# Editing a minibinder against CcmA

The target is the cell shape determination protein CcmA from Bacteroidota, and the binder is a 78-residue minibinder. Nothing here was measured: every structure and outcome is a computed prediction.

Target sequence: MISSTKKHPEQAQASNRILTGTSIQGDVQTDGDIRVDGSVKGNMKVSGKLVIGQQGVIDGEVECKNASIAGTLRGTLKVAQSMSLSASADIQGNVQTEKLSVEPGASINGSVSMGTVMKKVGENENETSKTA

Starting design: SGAERRDERMIVLMMLAIMDLVLRRWRGREPLLTLNFNKERKTMEVIVRLNDGREFRFMAYGFTRDSLRRVLEEIRGA

A model of the two together, with the target as the first chain:
């Protein structure tokens, strides 16, 4: 039987995975999505969605558009839109998001900020904040 | 432990209830809600900053339905 197996190149979207057993010490930057099932110590800038799997551990400062957390985050996480915490999530530090969804059982120790917390005028806050 | 699991569930309940009230209480003021948890002291600090610069601070002592009720009453009266 000859099956019409057409690969779907468009399904190879900008998506990254750090597998269990992989450890990164340094900064990670991506324009797409990333799933962390291993360990990252350092800063992460994710333009898309960050997924921390149940075995994933991130220790550092993280920025992303959306987040789904089932694992461990130590440090700071800034989520521009929506953050979802699974019951297995373990947050030790400071989290900022516009919208939050949390399953009972999630562990949070530190601070959570929710609401319209947008950076004003890009990265040059001092430039536009001056009133002369 | 069972007590720790109960605290974690109560913290989530408190977060959701406080978020709902703050967003409704200061609708139109673009409130920024910050919740500071200390599981060792069993405290939750609630900080609300409005777009006009006003800031309100509330404290819940204990992760219980009673402490939630009290802090919600304080927010309503602020």
């Amino acid at each position: 039987m000859i099956s019409s197996t057409k690969k779907h190149p468009e399904q190879a979207q900008a998506s990254n995975r750090i597998l269990t057993g992989t450890s990164i010490q340094g900064d990670v930057q991506t324009d797409g999505d990333i799933r962390v099932d291993g360990s990252v110590k350092g800063n992460m800038k994710v333009s898309g969605k960050l997924v921390i799997g149940q075995q994933g551990v991130i220790d550092g400062e993280v920025e992303c558009k959306n987040a789904s957390i089932a694992g461990t985050l130590r440090g700071t996480l800034k989520v521009a839109q929506s953050m979802s915490l699974s019951a297995s999530a373990d947050i030790q530090g400071n989290v900022q998001t516009e919208k939050l969804s949390v399953e009972p059982g999630a562990s949070i120790n530190g601070s959570v900020s929710m609401g319209t917390v947008m950076k004003k005028v890009g990265e040059n806050e001092n430039e536009t904040s001056k009133t002369a | 432990s069972g007590a720790e699991r109960r605290d974690e569930r109560m913290i989530v309940l408190m977060m959701l209830a406080i978020m709902d009230l703050v967003l409704r209480r200061w609708r139109g003021r673009e409130p920024l809600l910050t919740l500071n948890f200390n599981k060792e002291r069993k405290t939750m600090e609630v900080i609300v900053r409005l777009n006009d610069g006003r800031e309100f601070r509330f404290m819940a002592y204990g992760f219980t339905r009673d402490s939630l009720r009290r802090v919600l009453e304080e927010i309503r009266g602020a």

All residues numbered 100 or above belong to the target, and all lower numbers mentioned belong to the binder. The starting design lays its first strand alongside a target strand, with backbone hydrogen bonds joining L33 to M114, L35 to V112 and F37 to G110. L33 and L35 also rest against M114, F37 against I108 and V112, and L32 against V117, while T34 hydrogen-bonds to S113.

From the binder's first helix, V12 meets V102, M15 reaches L100, I108 and V112, and M19 touches M114. E8 on that helix and K39 in the loop after the strand both hydrogen-bond to S107. Each mutant is made from the best design so far and compared with it.

Mutant 1. The edits are E to I at position 8 and L to S at position 35, and predicted affinity goes down. No reliable pose emerges, so any explanation rests on the old contacts. Isoleucine's side chain cannot hydrogen-bond to S107, and serine offers M114 much less nonpolar surface than leucine. Either change could be responsible.

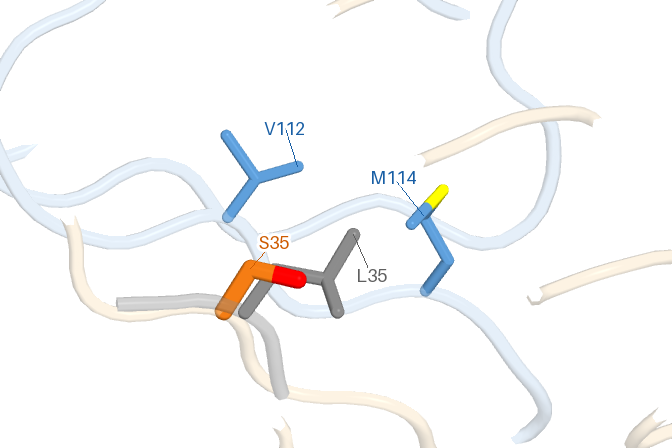
L to S at position 35, laid onto the earlier pose near V112 and M114, with the old side chain gray, the new one orange and target residues blue. Here and below, any dashes link polar atoms that lie close in one sampled model; a bond that most other predictions lack is treated as absent in the text.

Mutant 2. Changing M to K at position 19 and F to H at position 37 does essentially nothing to predicted binding. K19 still touches M114, presumably through its hydrocarbon stem. H37 keeps contact with I108 and trades the V112 contact and G110 bond for contact with N109 and a hydrogen bond to the I108 backbone. Gains and losses may cancel, and the edits are not kept.

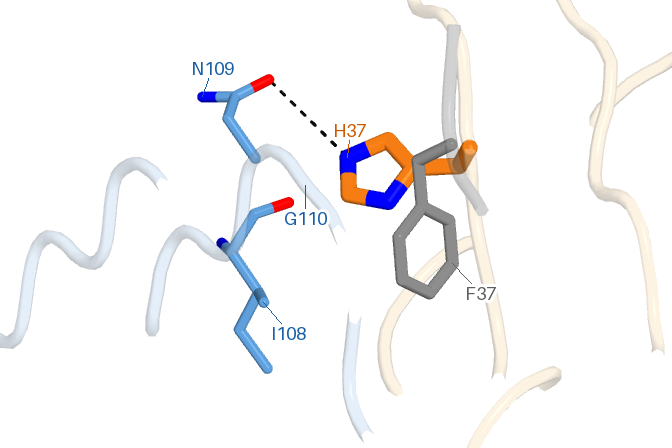
F to H at position 37 near target I108, N109 and G110, with the old binder laid onto the new pose.

Mutant 3. After M to R at position 15, the modelled interface is plausibly less stable. Methionine reaches from the helix into the hydrophobic cluster of L100, I108 and V112. The mutant's placement is uncertain, but burying a charged group among those side chains is likely to be costly.

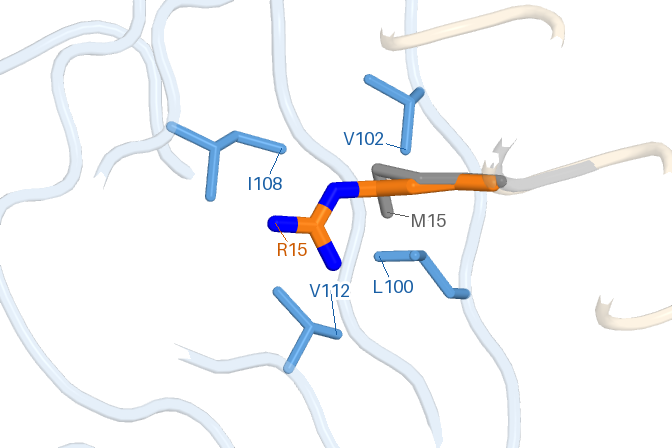
M to R at position 15, laid onto the earlier pose near target L100, V102, I108 and V112.

Mutant 4. One would expect V to M at position 12 with N to Q at position 38 to weaken binding. V12 sits against V102, whereas N38 only grazes N109. A longer side chain at 12 may crowd the helix against the target, though without a dependable pose or separate edits this remains a guess.

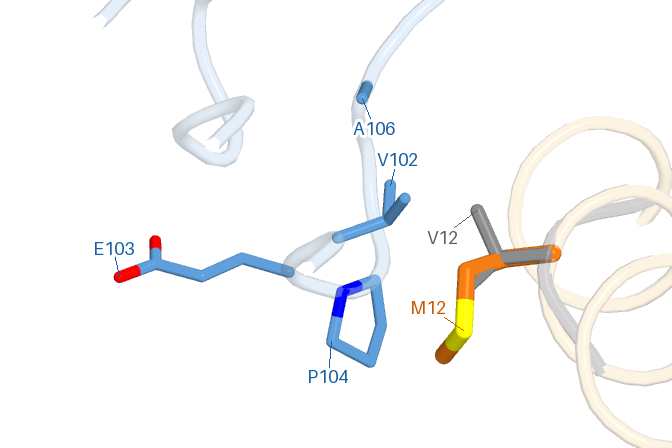
V to M at position 12, laid onto the earlier pose near target V102, E103, P104 and A106.

Mutant 5. With E to D at position 8 and M to D at position 15, the design is predicted to be an inferior binder. It finds no convincing position on the target. The shorter D8 may fall short of S107, and D15 would bring a negative charge to the nonpolar patch that methionine covers.

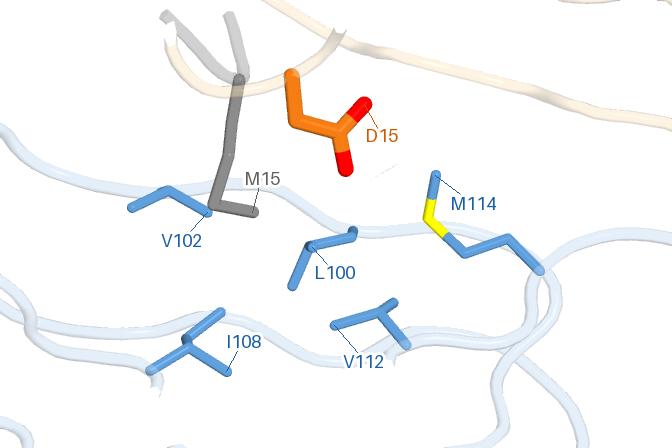
M to D at position 15, with target L100, V102, I108, V112 and M114.

Mutant 6. With L to S at position 32 and F to Q at position 37, the binder is expected to bind less tightly. The new contacts are unresolved, but both ends of the strand become more polar. That probably costs hydrophobic packing, against V117 at one end or I108 and V112 at the other.

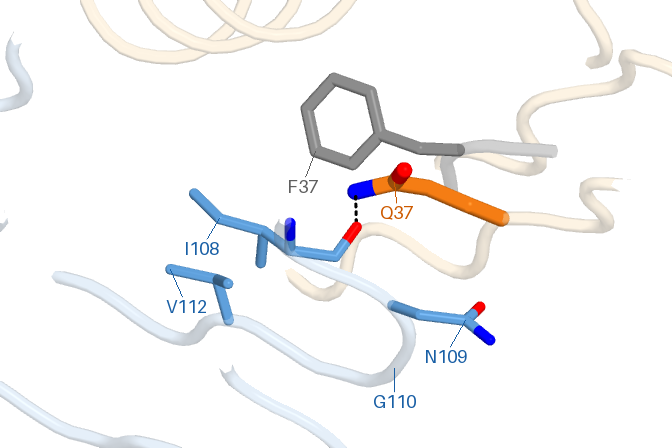
F to Q at position 37, with target I108, N109, G110 and V112.

Mutant 7. For T to Q at position 34 and N to S at position 36, computed affinity falls. T34 hydrogen-bonds to S113, and N36 lightly brushes G110 and S111. The mutant cannot be placed reliably, but replacing threonine may sacrifice both that bond and a beta-branched shape that favors strands.

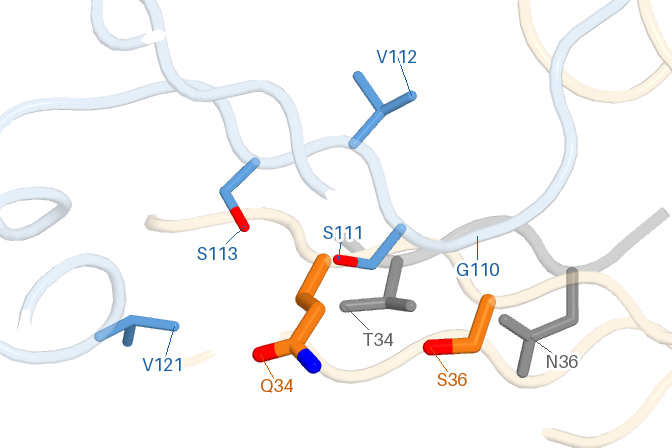
T to Q at position 34 and N to S at position 36, with target G110, S111, V112 and S113.

Mutant 8. Changing K to E at position 39 reduces predicted binding. This loop lysine hydrogen-bonds to S107 and lies against N109. Glutamate is shorter, oppositely charged and unable to donate a side-chain hydrogen bond, any of which could explain why no clear pose remains.

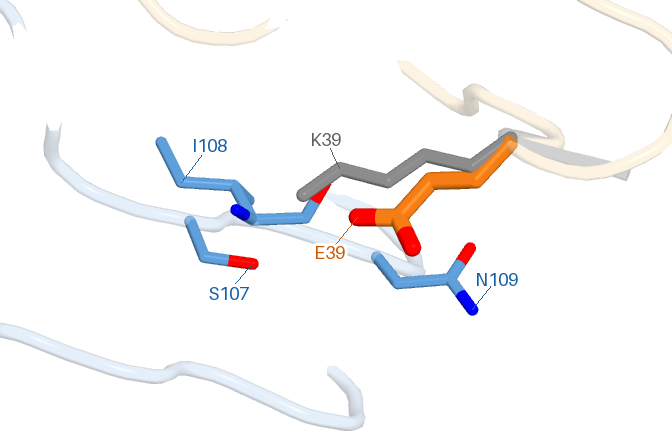
K to E at position 39, laid onto the earlier pose near target S107, I108 and N109.

Mutant 9. After L to R at position 13 and L to F at position 35, the computed interface is plausibly less stable, and its geometry is uncertain. L13 on the helix has no consistent target contact, while L35 pairs with V112 and touches M114. A rigid ring may fit poorly there, although the arginine could also contribute. The starting design remains the best design so far.

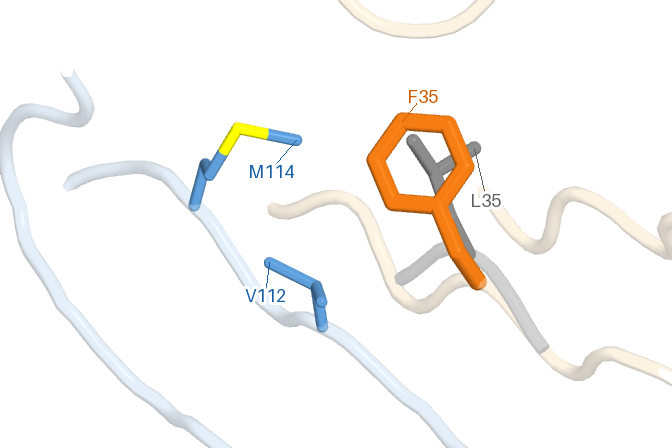
L to F at position 35, laid onto the earlier pose near target V112 and M114.

Mutant 10. One would expect D to E at position 7 with N to S at position 38 to tighten binding. Helix position 7 makes no lasting target contact before or after, and S38 gives up asparagine's faint touch on N109. Elsewhere, M19 gains contact with L100. The contacts at the edited sites do not explain the improvement. Both edits are carried forward.

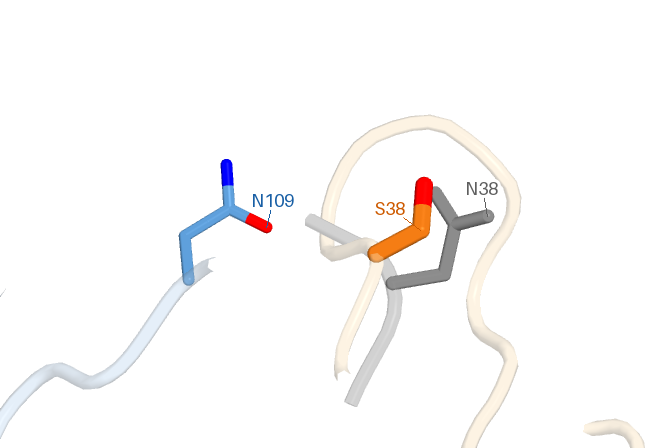
N to S at position 38, with target N109.

Mutant 11. With E to A at position 8 and N to H at position 36, the prediction is a poorer binder. A8 touches G105 instead of bonding to S107. N36 hydrogen-bonds to S111 in the best design so far, whereas H36 only leans on it. L100 also switches partners from M19 to M15, and L32 loses V117. The lost bonds and shifted packing may both matter.

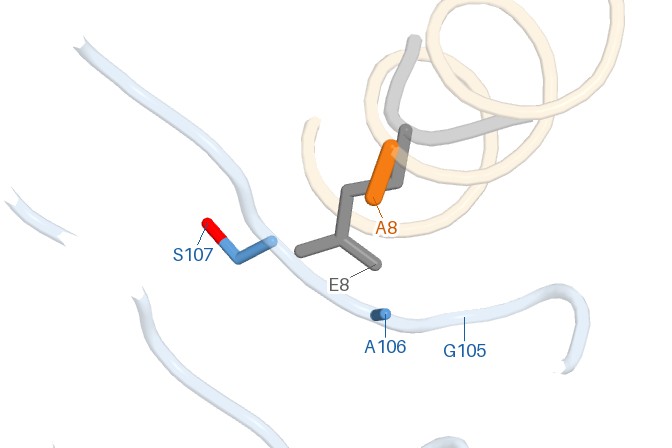
E to A at position 8, with target G105, A106 and S107.

Mutant 12. With F to K at position 37 and S to Q at position 38, the binder is expected to bind far less tightly. No trustworthy pose results. Since S38 has no regular target partner, the likelier cause is the charge introduced where phenylalanine covers I108 and V112, but the edits are not separated.

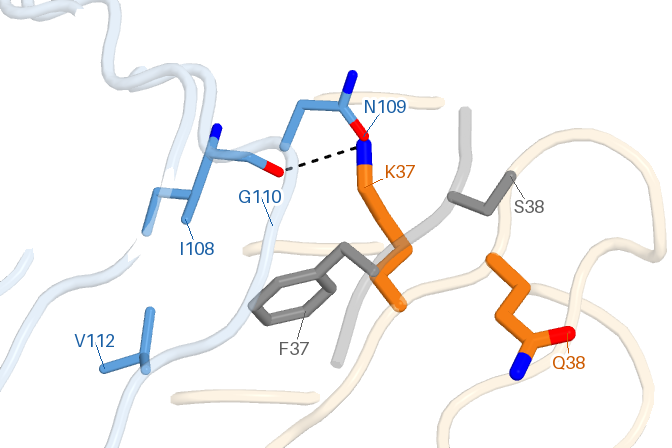
F to K at position 37 and S to Q at position 38, with target I108, N109, G110 and V112.

Mutant 13. For M to S at position 15 and E to M at position 30, predicted affinity drops sharply. M15 contacts I108 in the best design so far, and the loop residue E30 only skims V117. The mutant's contacts are unclear, but a small, polar serine would probably leave the hydrophobic patch underfilled.

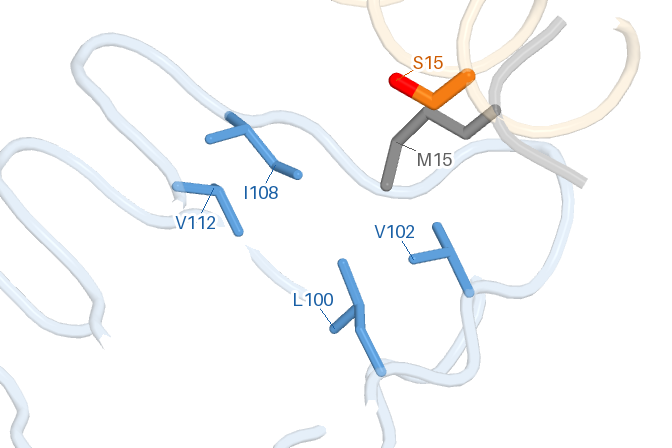
M to S at position 15, with target L100, V102, I108 and V112.

Mutant 14. Changing E to V at position 8 greatly reduces predicted binding and leaves no well-defined pose. Glutamate both touches and hydrogen-bonds to S107, while valine is branched and nonpolar. Alongside the mutants carrying isoleucine and alanine here, this suggests that the site suits a polar side chain, although the aspartate mutant, edited at 15 too, also fares poorly.

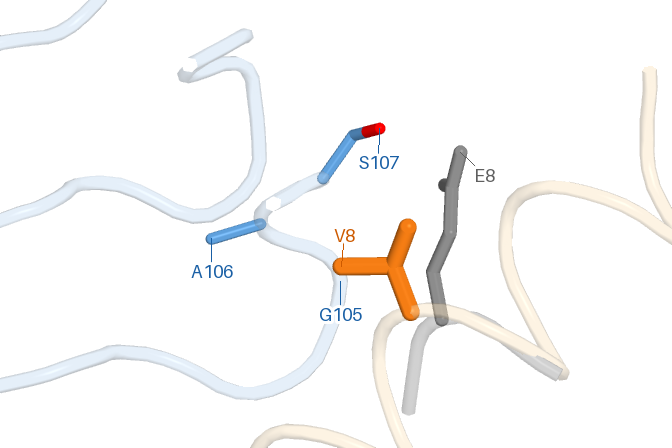
E to V at position 8, laid onto the earlier pose near target G105, A106 and S107.

Mutant 15. After L to Y at position 33 and F to W at position 37, the modelled interface is plausibly far less stable. Both original residues combine side-chain packing with backbone pairing, to M114 and G110 respectively. Bulkier rings may keep the strands apart, though the pose is too uncertain to show this.

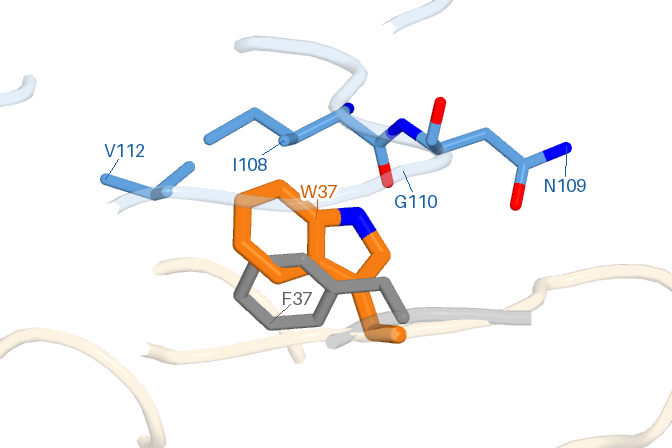
F to W at position 37, laid onto the earlier pose near target I108, N109, G110 and V112.

Mutant 16. One would expect E to N at position 8 with V to T at position 12 to make binding much tighter. N8 loses the hydrogen bond to S107 but lies along G105, A106 and S107, so that bond appears dispensable. T12 keeps valine's contacts in the best design so far, V102, P104 and A106, and adds a hydrogen bond to the G105 backbone. Threonine supplies a hydroxyl with little change of shape, which may help, but neither edit can be credited alone. Both are carried forward.

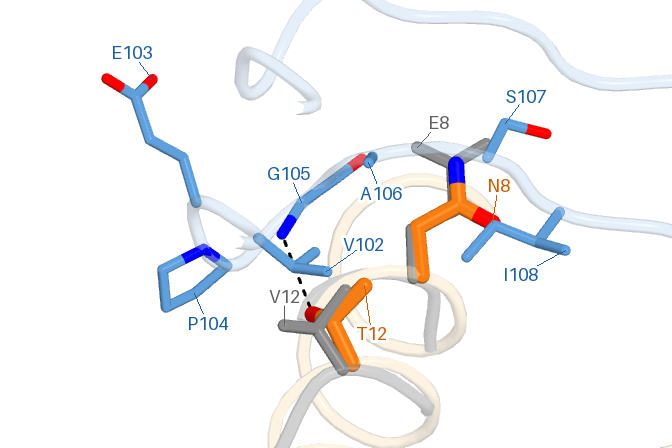
V to T at position 12 and E to N at position 8, with target V102, P104, G105, A106 and S107.

Mutant 17. With F to I at position 37, the design is predicted to be a far superior binder. I37 retains the I108 contact and the backbone bond to G110 but no longer touches V112, so contacts alone do not explain the gain. A compact, hydrophobic, beta-branched residue may steady the strand and fit more easily beside I108. The edit is kept.

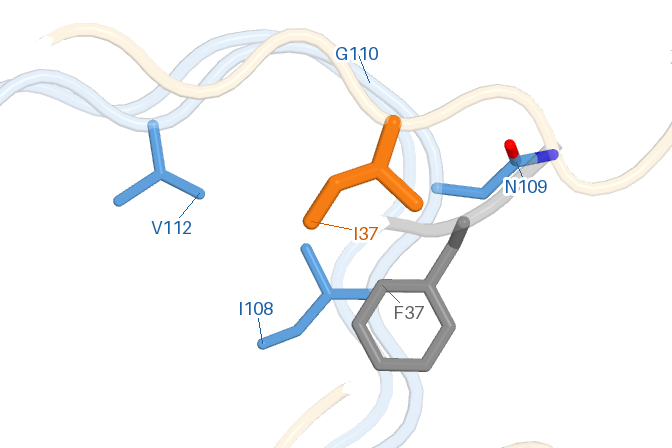
F to I at position 37, with target I108, N109, G110 and V112.

The best design overall is mutant 17, which has a confidently modelled interface and is predicted to bind far better than the start. It carries D to E at position 7, E to N at position 8, V to T at position 12, F to I at position 37 and N to S at position 38.

Final design: SGAERRENRMITLMMLAIMDLVLRRWRGREPLLTLNISKERKTMEVIVRLNDGREFRFMAYGFTRDSLRRVLEEIRGA

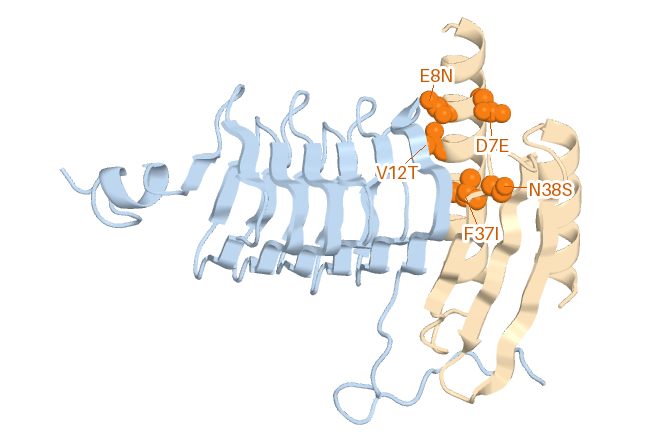
The whole final complex, with the target pale blue, the binder pale orange and side chains that differ from the start as orange spheres.

The predictions favor a binder that pairs a strand with target G110 through M114, using the backbones of positions 33, 35 and 37. Aliphatic side chains suit this strand: leucine at 32 beside G115 and V117, leucines at 33 and 35 beside M114, and isoleucine at 37 beside I108. Polar residues supply further hydrogen bonds, from T34 to S113, N36 to S111, K39 to S107 and E40 to N109.

On the helix, the predictions favor methionines at 15 and 19 over the target's L100, I108, V112 and M114, and leucines at 13 and 16 against P104. Near G105 they favor a compact polar pair, asparagine at 8 with threonine at 12.

Single edits argue against arginine at 15, valine at 8 and glutamate at 39. Paired edits argue, less directly, against small polar residues at 15, 32 or 35, methionine at 12, glutamine at 34, aromatic rings at 33 or 35, and lysine, glutamine or tryptophan at 37.